# Substitutions in a minibinder against an ABC transporter

The binder covers a patch of strands, flanking helices and loops, where nonpolar side chains lie among polar and charged ones. This surface belongs to an ABC transporter from Pseudomonadota, and the sequence here may be just one domain of it.

Target sequence: MLLDEPLSNLDANLREEMQFEIRRIQNEVGITTLMVTHDQAEALSISDRVVVMQAGRITQIDEPYKLYEHPRTRFISGFVGKANMLQGDLDSSGIPQIRQLPGDGSLTLSLRPEKIDLVAPGCGRLSGRIVTRYFLGSQWLYRIQTGIGEVTVVRRNDGQVPLEQGAAVDMDWPNELLRVLDADEVRA

Starting minibinder, 92 residues: MSEEERLRRTVESIKRALRAAAEEYAGEEGGENEYRLVNIPIPIRPGRPLFFLFLLTPGELERIRNDPEAASRLVERHLRIIRRAVREKLRQ

Backbone model:
Amino acid sequence: MLLDEPLSNLDANLREEMQFEIRRIQNEVGITTLMVTHDQAEALSISDRVVVMQAGRITQIDEPYKLYEHPRTRFISGFVGKANMLQGDLDSSGIPQIRQLPGDGSLTLSLRPEKIDLVAPGCGRLSGRIVTRYFLGSQWLYRIQTGIGEVTVVRRNDGQVPLEQGAAVDMDWPNELLRVLDADEVRA
Amino acid sequence: MSEEERLRRTVESIKRALRAAAEEYAGEEGGENEYRLVNIPIPIRPGRPLFFLFLLTPGELERIRNDPEAASRLVERHLRIIRRAVREKLRQ
């Protein structure tokens, strides 16, 4: 059986039902099935492996979780969810650090917005000022202007008063969540 | 670029991706009823890609690894749907 765009434009309950239905068809028919969709969340939620291609070459094959947590390239990091693309260098201990000066570092780094902690001014490694905030329900999204450019941060909605537009804030993150990306063939 | 050239490039990309996925599964154990859903995102045009999701059996994966024409035959079996999907994406 062939399913063309079977999960696009369906609500969440219908998507879950279609996922279970696909598995049942697997048991009954035993034939290869092709499904096509333009919905990233739908596609990733049911995939065992994603084959990411860039300029005709395969750049990464992994389960969706690994692509999200350990992207190899800038393209992949931006493809699966949102990421801050930052410049950096290795410190004297070989640990990647965000470059705090204008210009390119030796490394391209990725840091997911939800991995960044907002802390009081003076308490974090990167300082900035909130430009815009967006209420997304279960989370707040902040756009923060820093000396190295704009950084996006996502914070769980815990019911506390959100930070105000224009407020000074510092940012910090666990070192292990700062991902080093492979050098891209195209540095645009 | 013409619609036919984009389709040709898409088909070749899908074939390459299927072969690579099959190699990734080499040596993995699984029952004949343990399907693998292989997701192949293709950026038909700038913006969000179109996702081609192949539900493959272990036998089909092994066939793709061992027979140079197996991926081609699989893609050709689905060419009508691939063509339609590419055409619709280009018209958006």

All structures and binding effects described here are computed predictions, with no laboratory measurement behind them.

The binder's first strand pairs with the target backbone around Arg49, its second pairs around target Met35, and its first and third helices rest alongside. Each candidate is built on and compared with the reference, the best design so far. Substitutions always refer to the binder.

## F51V

What's the predicted effect of F51V on binding?

Result: Neutral. Binder Phe51, in the second strand, lies against target Thr37 through Gln40, Ala43 and Phe79. Valine keeps the backbone hydrogen bond to Thr37 and still touches Gln40 and Phe79, so the ring's extra reach seems dispensable. The starting design remains the reference.

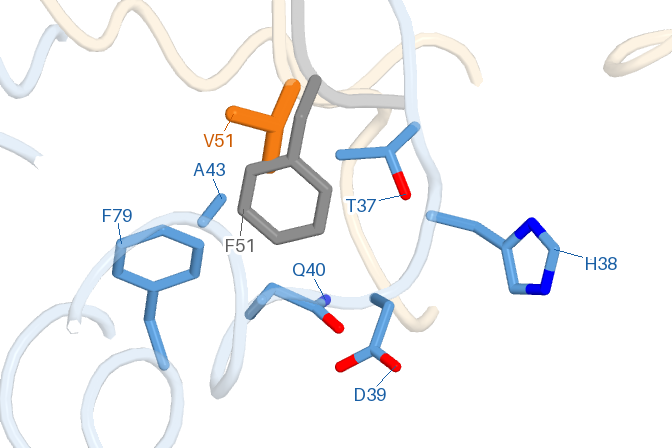
F51V near target Thr37, Gln40 and Phe79, with the old side chain gray, the new one orange and target residues blue. Each close-up shows one of several predicted models, with close polar atoms joined by dashes; only those that persist from model to model count as bonds in the text.

## H78M

Is H78M a predicted upgrade over the reference?

Result: No, it's a large downgrade. In the third helix, binder His78 touches target Leu2 and Leu34. Methionine keeps only Leu34 and the binder shifts, suggesting that histidine helps seat this helix in a way a flexible chain does not.

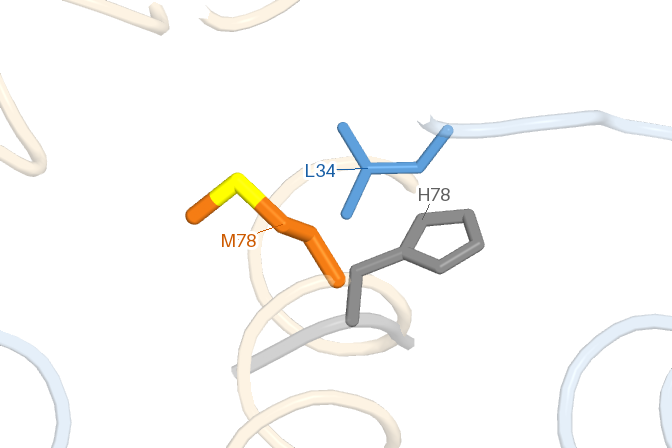
H78M beside target Leu34, with the old binder laid onto the new pose.

## F52I

True or false: F52I would boost predicted affinity.

Result: False; predicted affinity goes down. Binder Phe52, in the second strand, spans target Leu34 and Val36, whereas isoleucine reaches only Val36. The broad ring probably covers this nonpolar pair better.

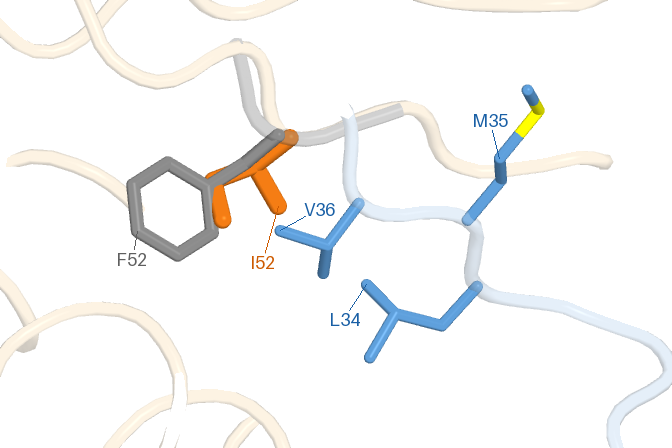
F52I beside target Leu34, Met35 and Val36.

## L53M

Would the L53M candidate be expected to bind less well than the reference?

Result: No, about as well. Methionine keeps this second-strand leucine's backbone pairing with target Met35 and its contacts with Met35, Ala43 and Ile46. One medium-sized hydrophobic chain apparently stands in for another, and the reference is unchanged.

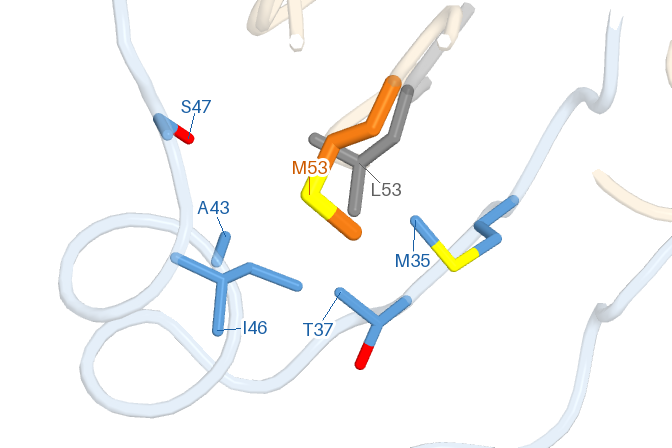
L53M among target Met35, Ala43 and Ile46.

## L37E and N39Q

How do L37E and N39Q together affect predicted binding?

Result: Negatively. Both sit in the first strand. Glutamate gives up leucine's contact with target Met35 and touches Arg23, while glutamine keeps the hydrogen bond to target Ser47 and adds one to Ala43's backbone. Placing a charge beside target Ile46 may outweigh that gain, but neither substitution is tested alone.

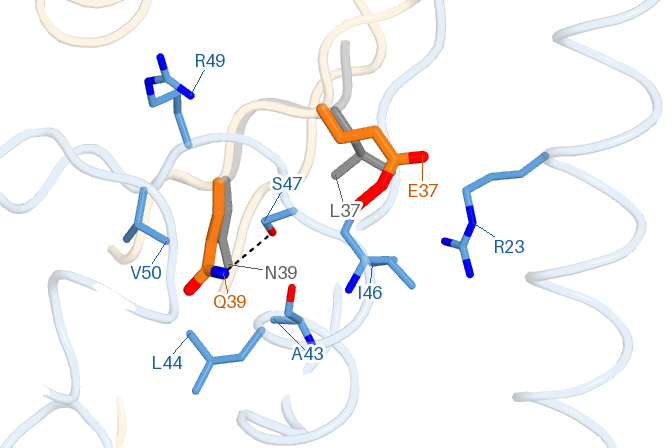
L37E and N39Q near target Arg23, Ala43, Ile46 and Ser47.

## L53Y and E60L

Is L53Y with E60L an upgrade for modelled binding?

Result: No, it's a steep downgrade. In the reference, binder Leu53 nestles against target Met35, Ala43 and Ile46, and binder Glu60, in the second helix, grazes target Thr32. The candidate cannot be placed reliably, so its contacts are unknown. Tyrosine may be too bulky, though either substitution could be responsible.

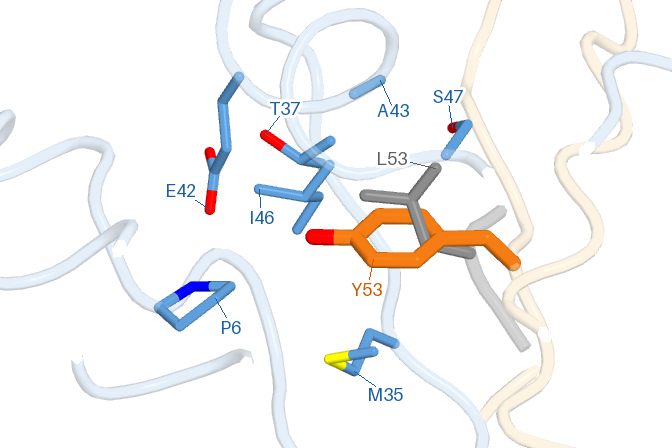
L53Y with target Met35, Ala43 and Ile46.

## F51H

True or false: F51H would raise computed affinity.

Result: False; computed affinity falls sharply. Histidine loses the backbone bond to target Thr37 and touches only Phe75 and Phe79. The binder moves, and its first helix loses contacts too. Since valine is tolerated here, smaller size alone is an unlikely explanation.

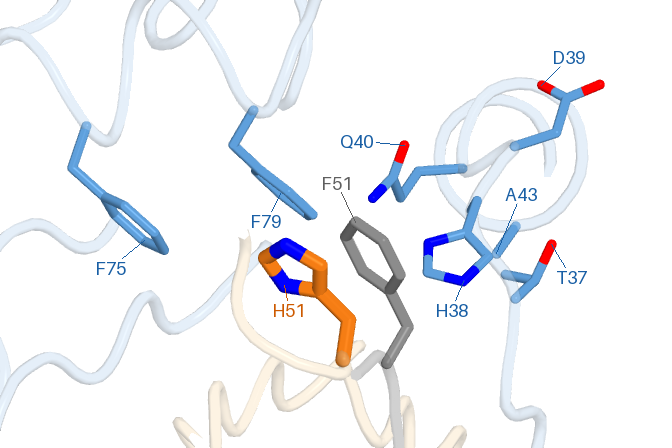
F51H near target Thr37, Phe75 and Phe79.

## F51V and E60D

Would a candidate with F51V and E60D bind less well than the reference?

Result: No, it is predicted to bind better. Valine retains contact with target Thr37 and Gln40, while aspartate forms a hydrogen bond to target Thr32, which the longer glutamate only brushes. Binder Thr57 also meets target Ile31. Because F51V alone is neutral, E60D probably supplies the gain, alone or in concert with valine. Both are carried into the new reference.

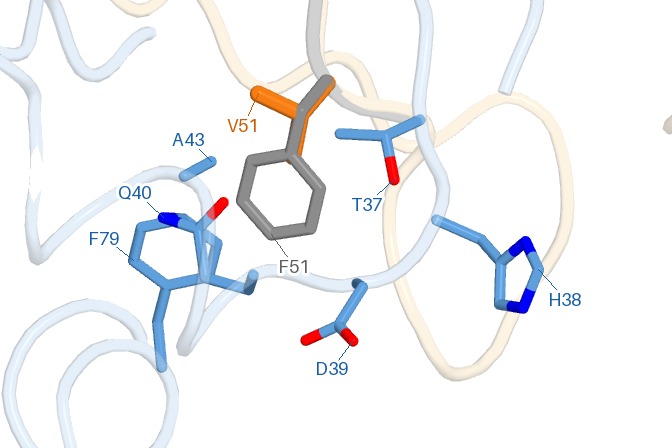
F51V beside target Thr37 and Gln40.

## L53Q

What does L53Q do to predicted binding?

Result: The effect is strongly negative. Glutamine preserves the backbone pairing with target Met35 but trades Ala43 for Thr37, and the binder changes position. As methionine is tolerated, the likely problem is a polar amide in a nonpolar site.

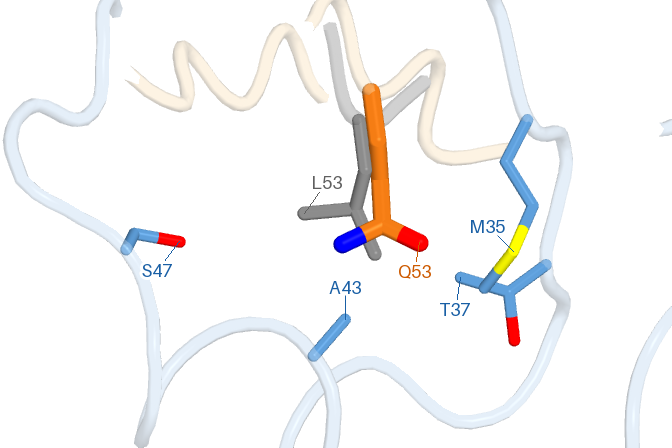
L53Q among target Met35, Thr37 and Ala43.

## V51Y

Is V51Y a predicted upgrade over the reference?

Result: No, it's a sideways move. Tyrosine keeps valine's contacts, adds target His38, Asp39 and Ala43, and hydrogen-bonds to Gln40. Elsewhere, binder Arg80 loses a salt bridge to target Glu5. More contact at this position again brings no clear benefit, and valine stays.

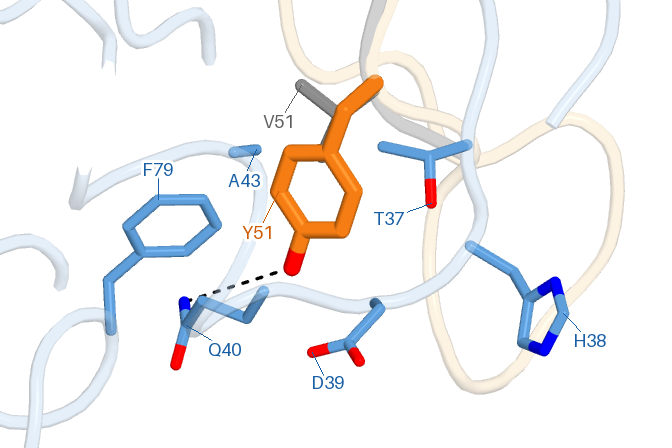
V51Y beside target His38, Asp39, Gln40 and Ala43.

## Y25L

True or false: Y25L would boost modelled affinity.

Result: True, modelled affinity goes up. Tyrosine and leucine at this first-helix position both rest against target Arg49, so the contacts do not explain the improvement. Y25L joins the reference.

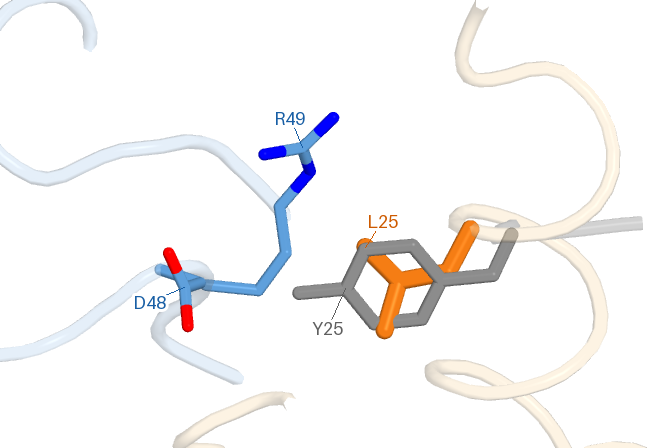
Y25L beside target Asp48 and Arg49.

## P43F

Would the P43F candidate be predicted to bind less well?

Result: No, about as well. Binder Pro43 sits in a loop without a consistent target partner. Phenylalanine reaches target Phe75 and Phe79, a reasonable aromatic match, but perhaps the loss of proline's rigidity offsets it. Proline is retained.

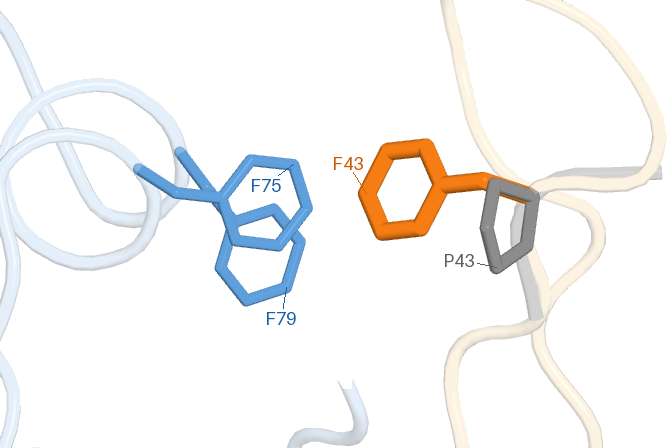
P43F near target Phe75 and Phe79.

## P41M and V51T

What's the computed effect of P41M with V51T?

Result: Neutral. Binder Pro41, in the first strand, touches target Val50 and Phe79. Methionine adds target Gln40 and Val52, plus backbone hydrogen bonds with target Val51 and Met53. Threonine turns valine's contact with target Gln40 into a hydrogen bond. The substitutions may each matter little or may cancel, and neither is kept.

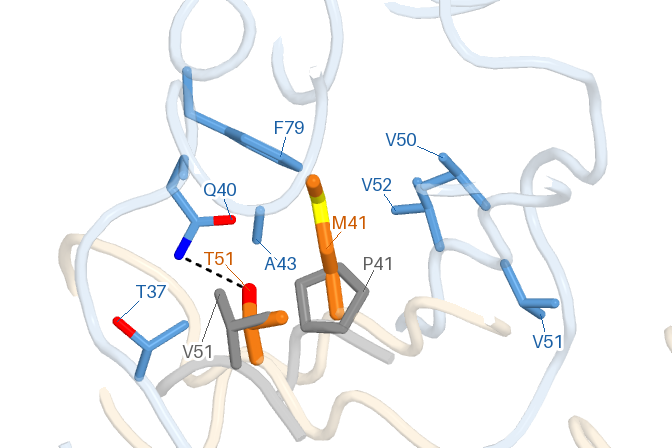
P41M and V51T near target Gln40, Val50, Val52 and Phe79.

## L55Y and D60L

Are L55Y and D60L together an upgrade for predicted binding?

Result: No, they are a major downgrade. Binder Leu55, in the second strand, lies against target Ile22 and Ile25; tyrosine instead meets target Gln26, Thr33 and Ile46. Binder Leu60 touches target Thr32 but cannot make aspartate's hydrogen bond, and binder Thr57 loses its own bond to that residue. Either substitution could account for the drop.

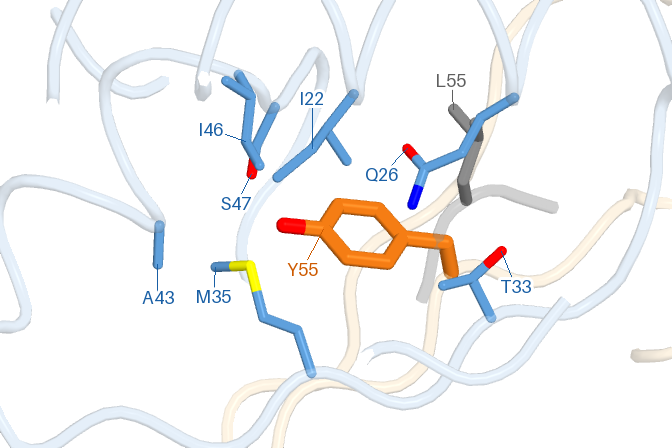
L55Y among target Ile22, Gln26, Thr33 and Ile46.

## A17T

True or false: A17T would increase expected affinity.

Result: False; expected affinity drops a long way. Binder Ala17, in the first helix, faces target Val51, as does threonine. Distant contacts rearrange, and binder Thr57 loses its bond to target Thr32. A branched, polar side chain may fit poorly where the helix approaches the target closely.

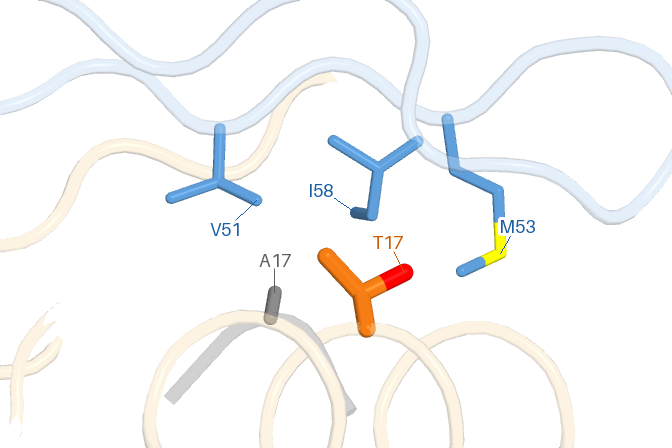
A17T near target Val51, Met53 and Ile58.

## R48F

Would the R48F candidate bind less well than the reference?

Result: Yes, far less well in the prediction. Binder Arg48, in a loop, only skims target His38 and Gln40. Phenylalanine instead meets target Arg23 as the binder shifts, and first-helix contacts with target Val51 and Arg49 disappear. An exposed ring may encourage a poorer placement.

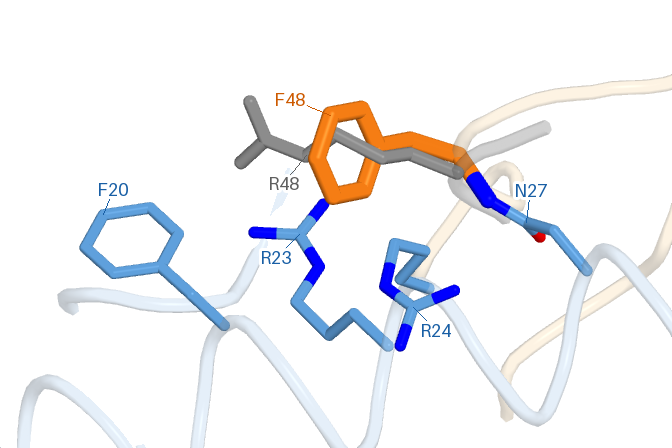
R48F near target Phe20 and Arg23, with the old binder laid onto the new pose.

## P41I

What's the predicted effect of P41I on binding?

Result: Positive. Isoleucine keeps proline's contacts with target Val50 and Phe79 and adds Val52 and Phe75. Unlike proline, it has a backbone NH to donate, and it pairs with target Val51 and Met53, although binder Val51 lets go of target Thr37. Methionine makes the same pairing without a gain, so isoleucine's shape may matter, though the accompanying V51T clouds that comparison. P41I enters the reference.

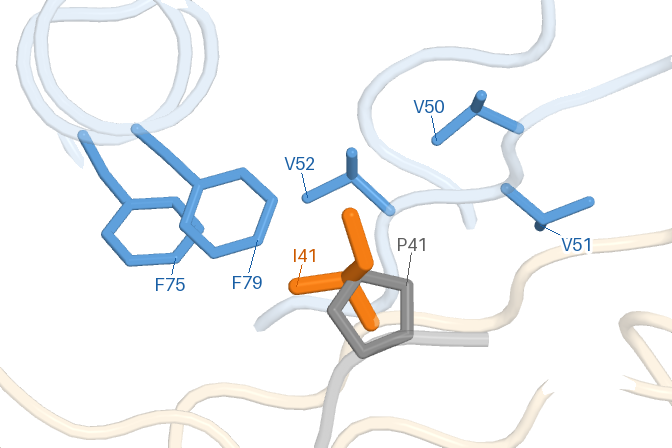
P41I among target Val50, Val52, Phe75 and Phe79.

## What this target wants from a binder

The best design overall carries Y25L, P41I, F51V and E60D. It is predicted to bind far better than the start, with a confidently modelled interface.

Final sequence: MSEEERLRRTVESIKRALRAAAEELAGEEGGENEYRLVNIIIPIRPGRPLVFLFLLTPGDLERIRNDPEAASRLVERHLRIIRRAVREKLRQ

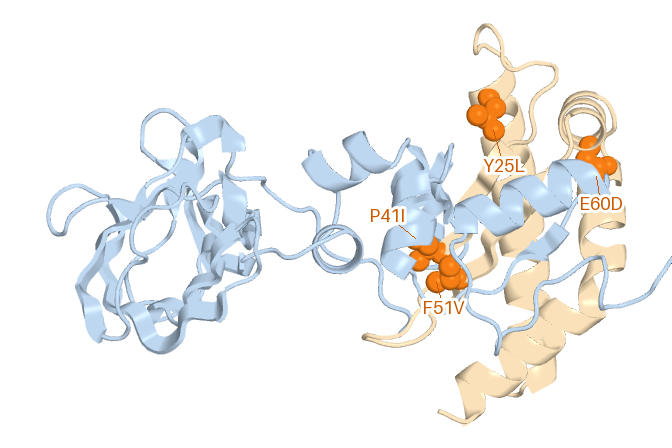
The final complex, with the target pale blue, the binder pale orange and side chains that differ from the start as orange spheres.

The predictions favor two binder strands that pair with the target's backbone and cover its nonpolar side chains. On the first, binder Ile41 extends the pairing and reaches target Phe75 and Phe79, while binder Leu37 covers target Ile46. On the second, phenylalanine is preferred to isoleucine at binder position 52, and leucine or methionine suits position 53. Binder position 51 accepts phenylalanine, valine or tyrosine, but not histidine.

In the binder's helices, the predictions favor a small alanine at 17, leucine at 25, histidine at 78, and an aspartate at 60 that can hydrogen-bond to target Thr32.

They argue against a polar amide at binder position 53, threonine at 17 and phenylalanine at 48. Glutamate at 37, glutamine at 39, tyrosine at 53 or 55, and leucine at 60 are suspect, though seen only in paired substitutions. Extra contacts alone often leave predicted binding level, and every candidate that shifts the binder's placement fares much worse.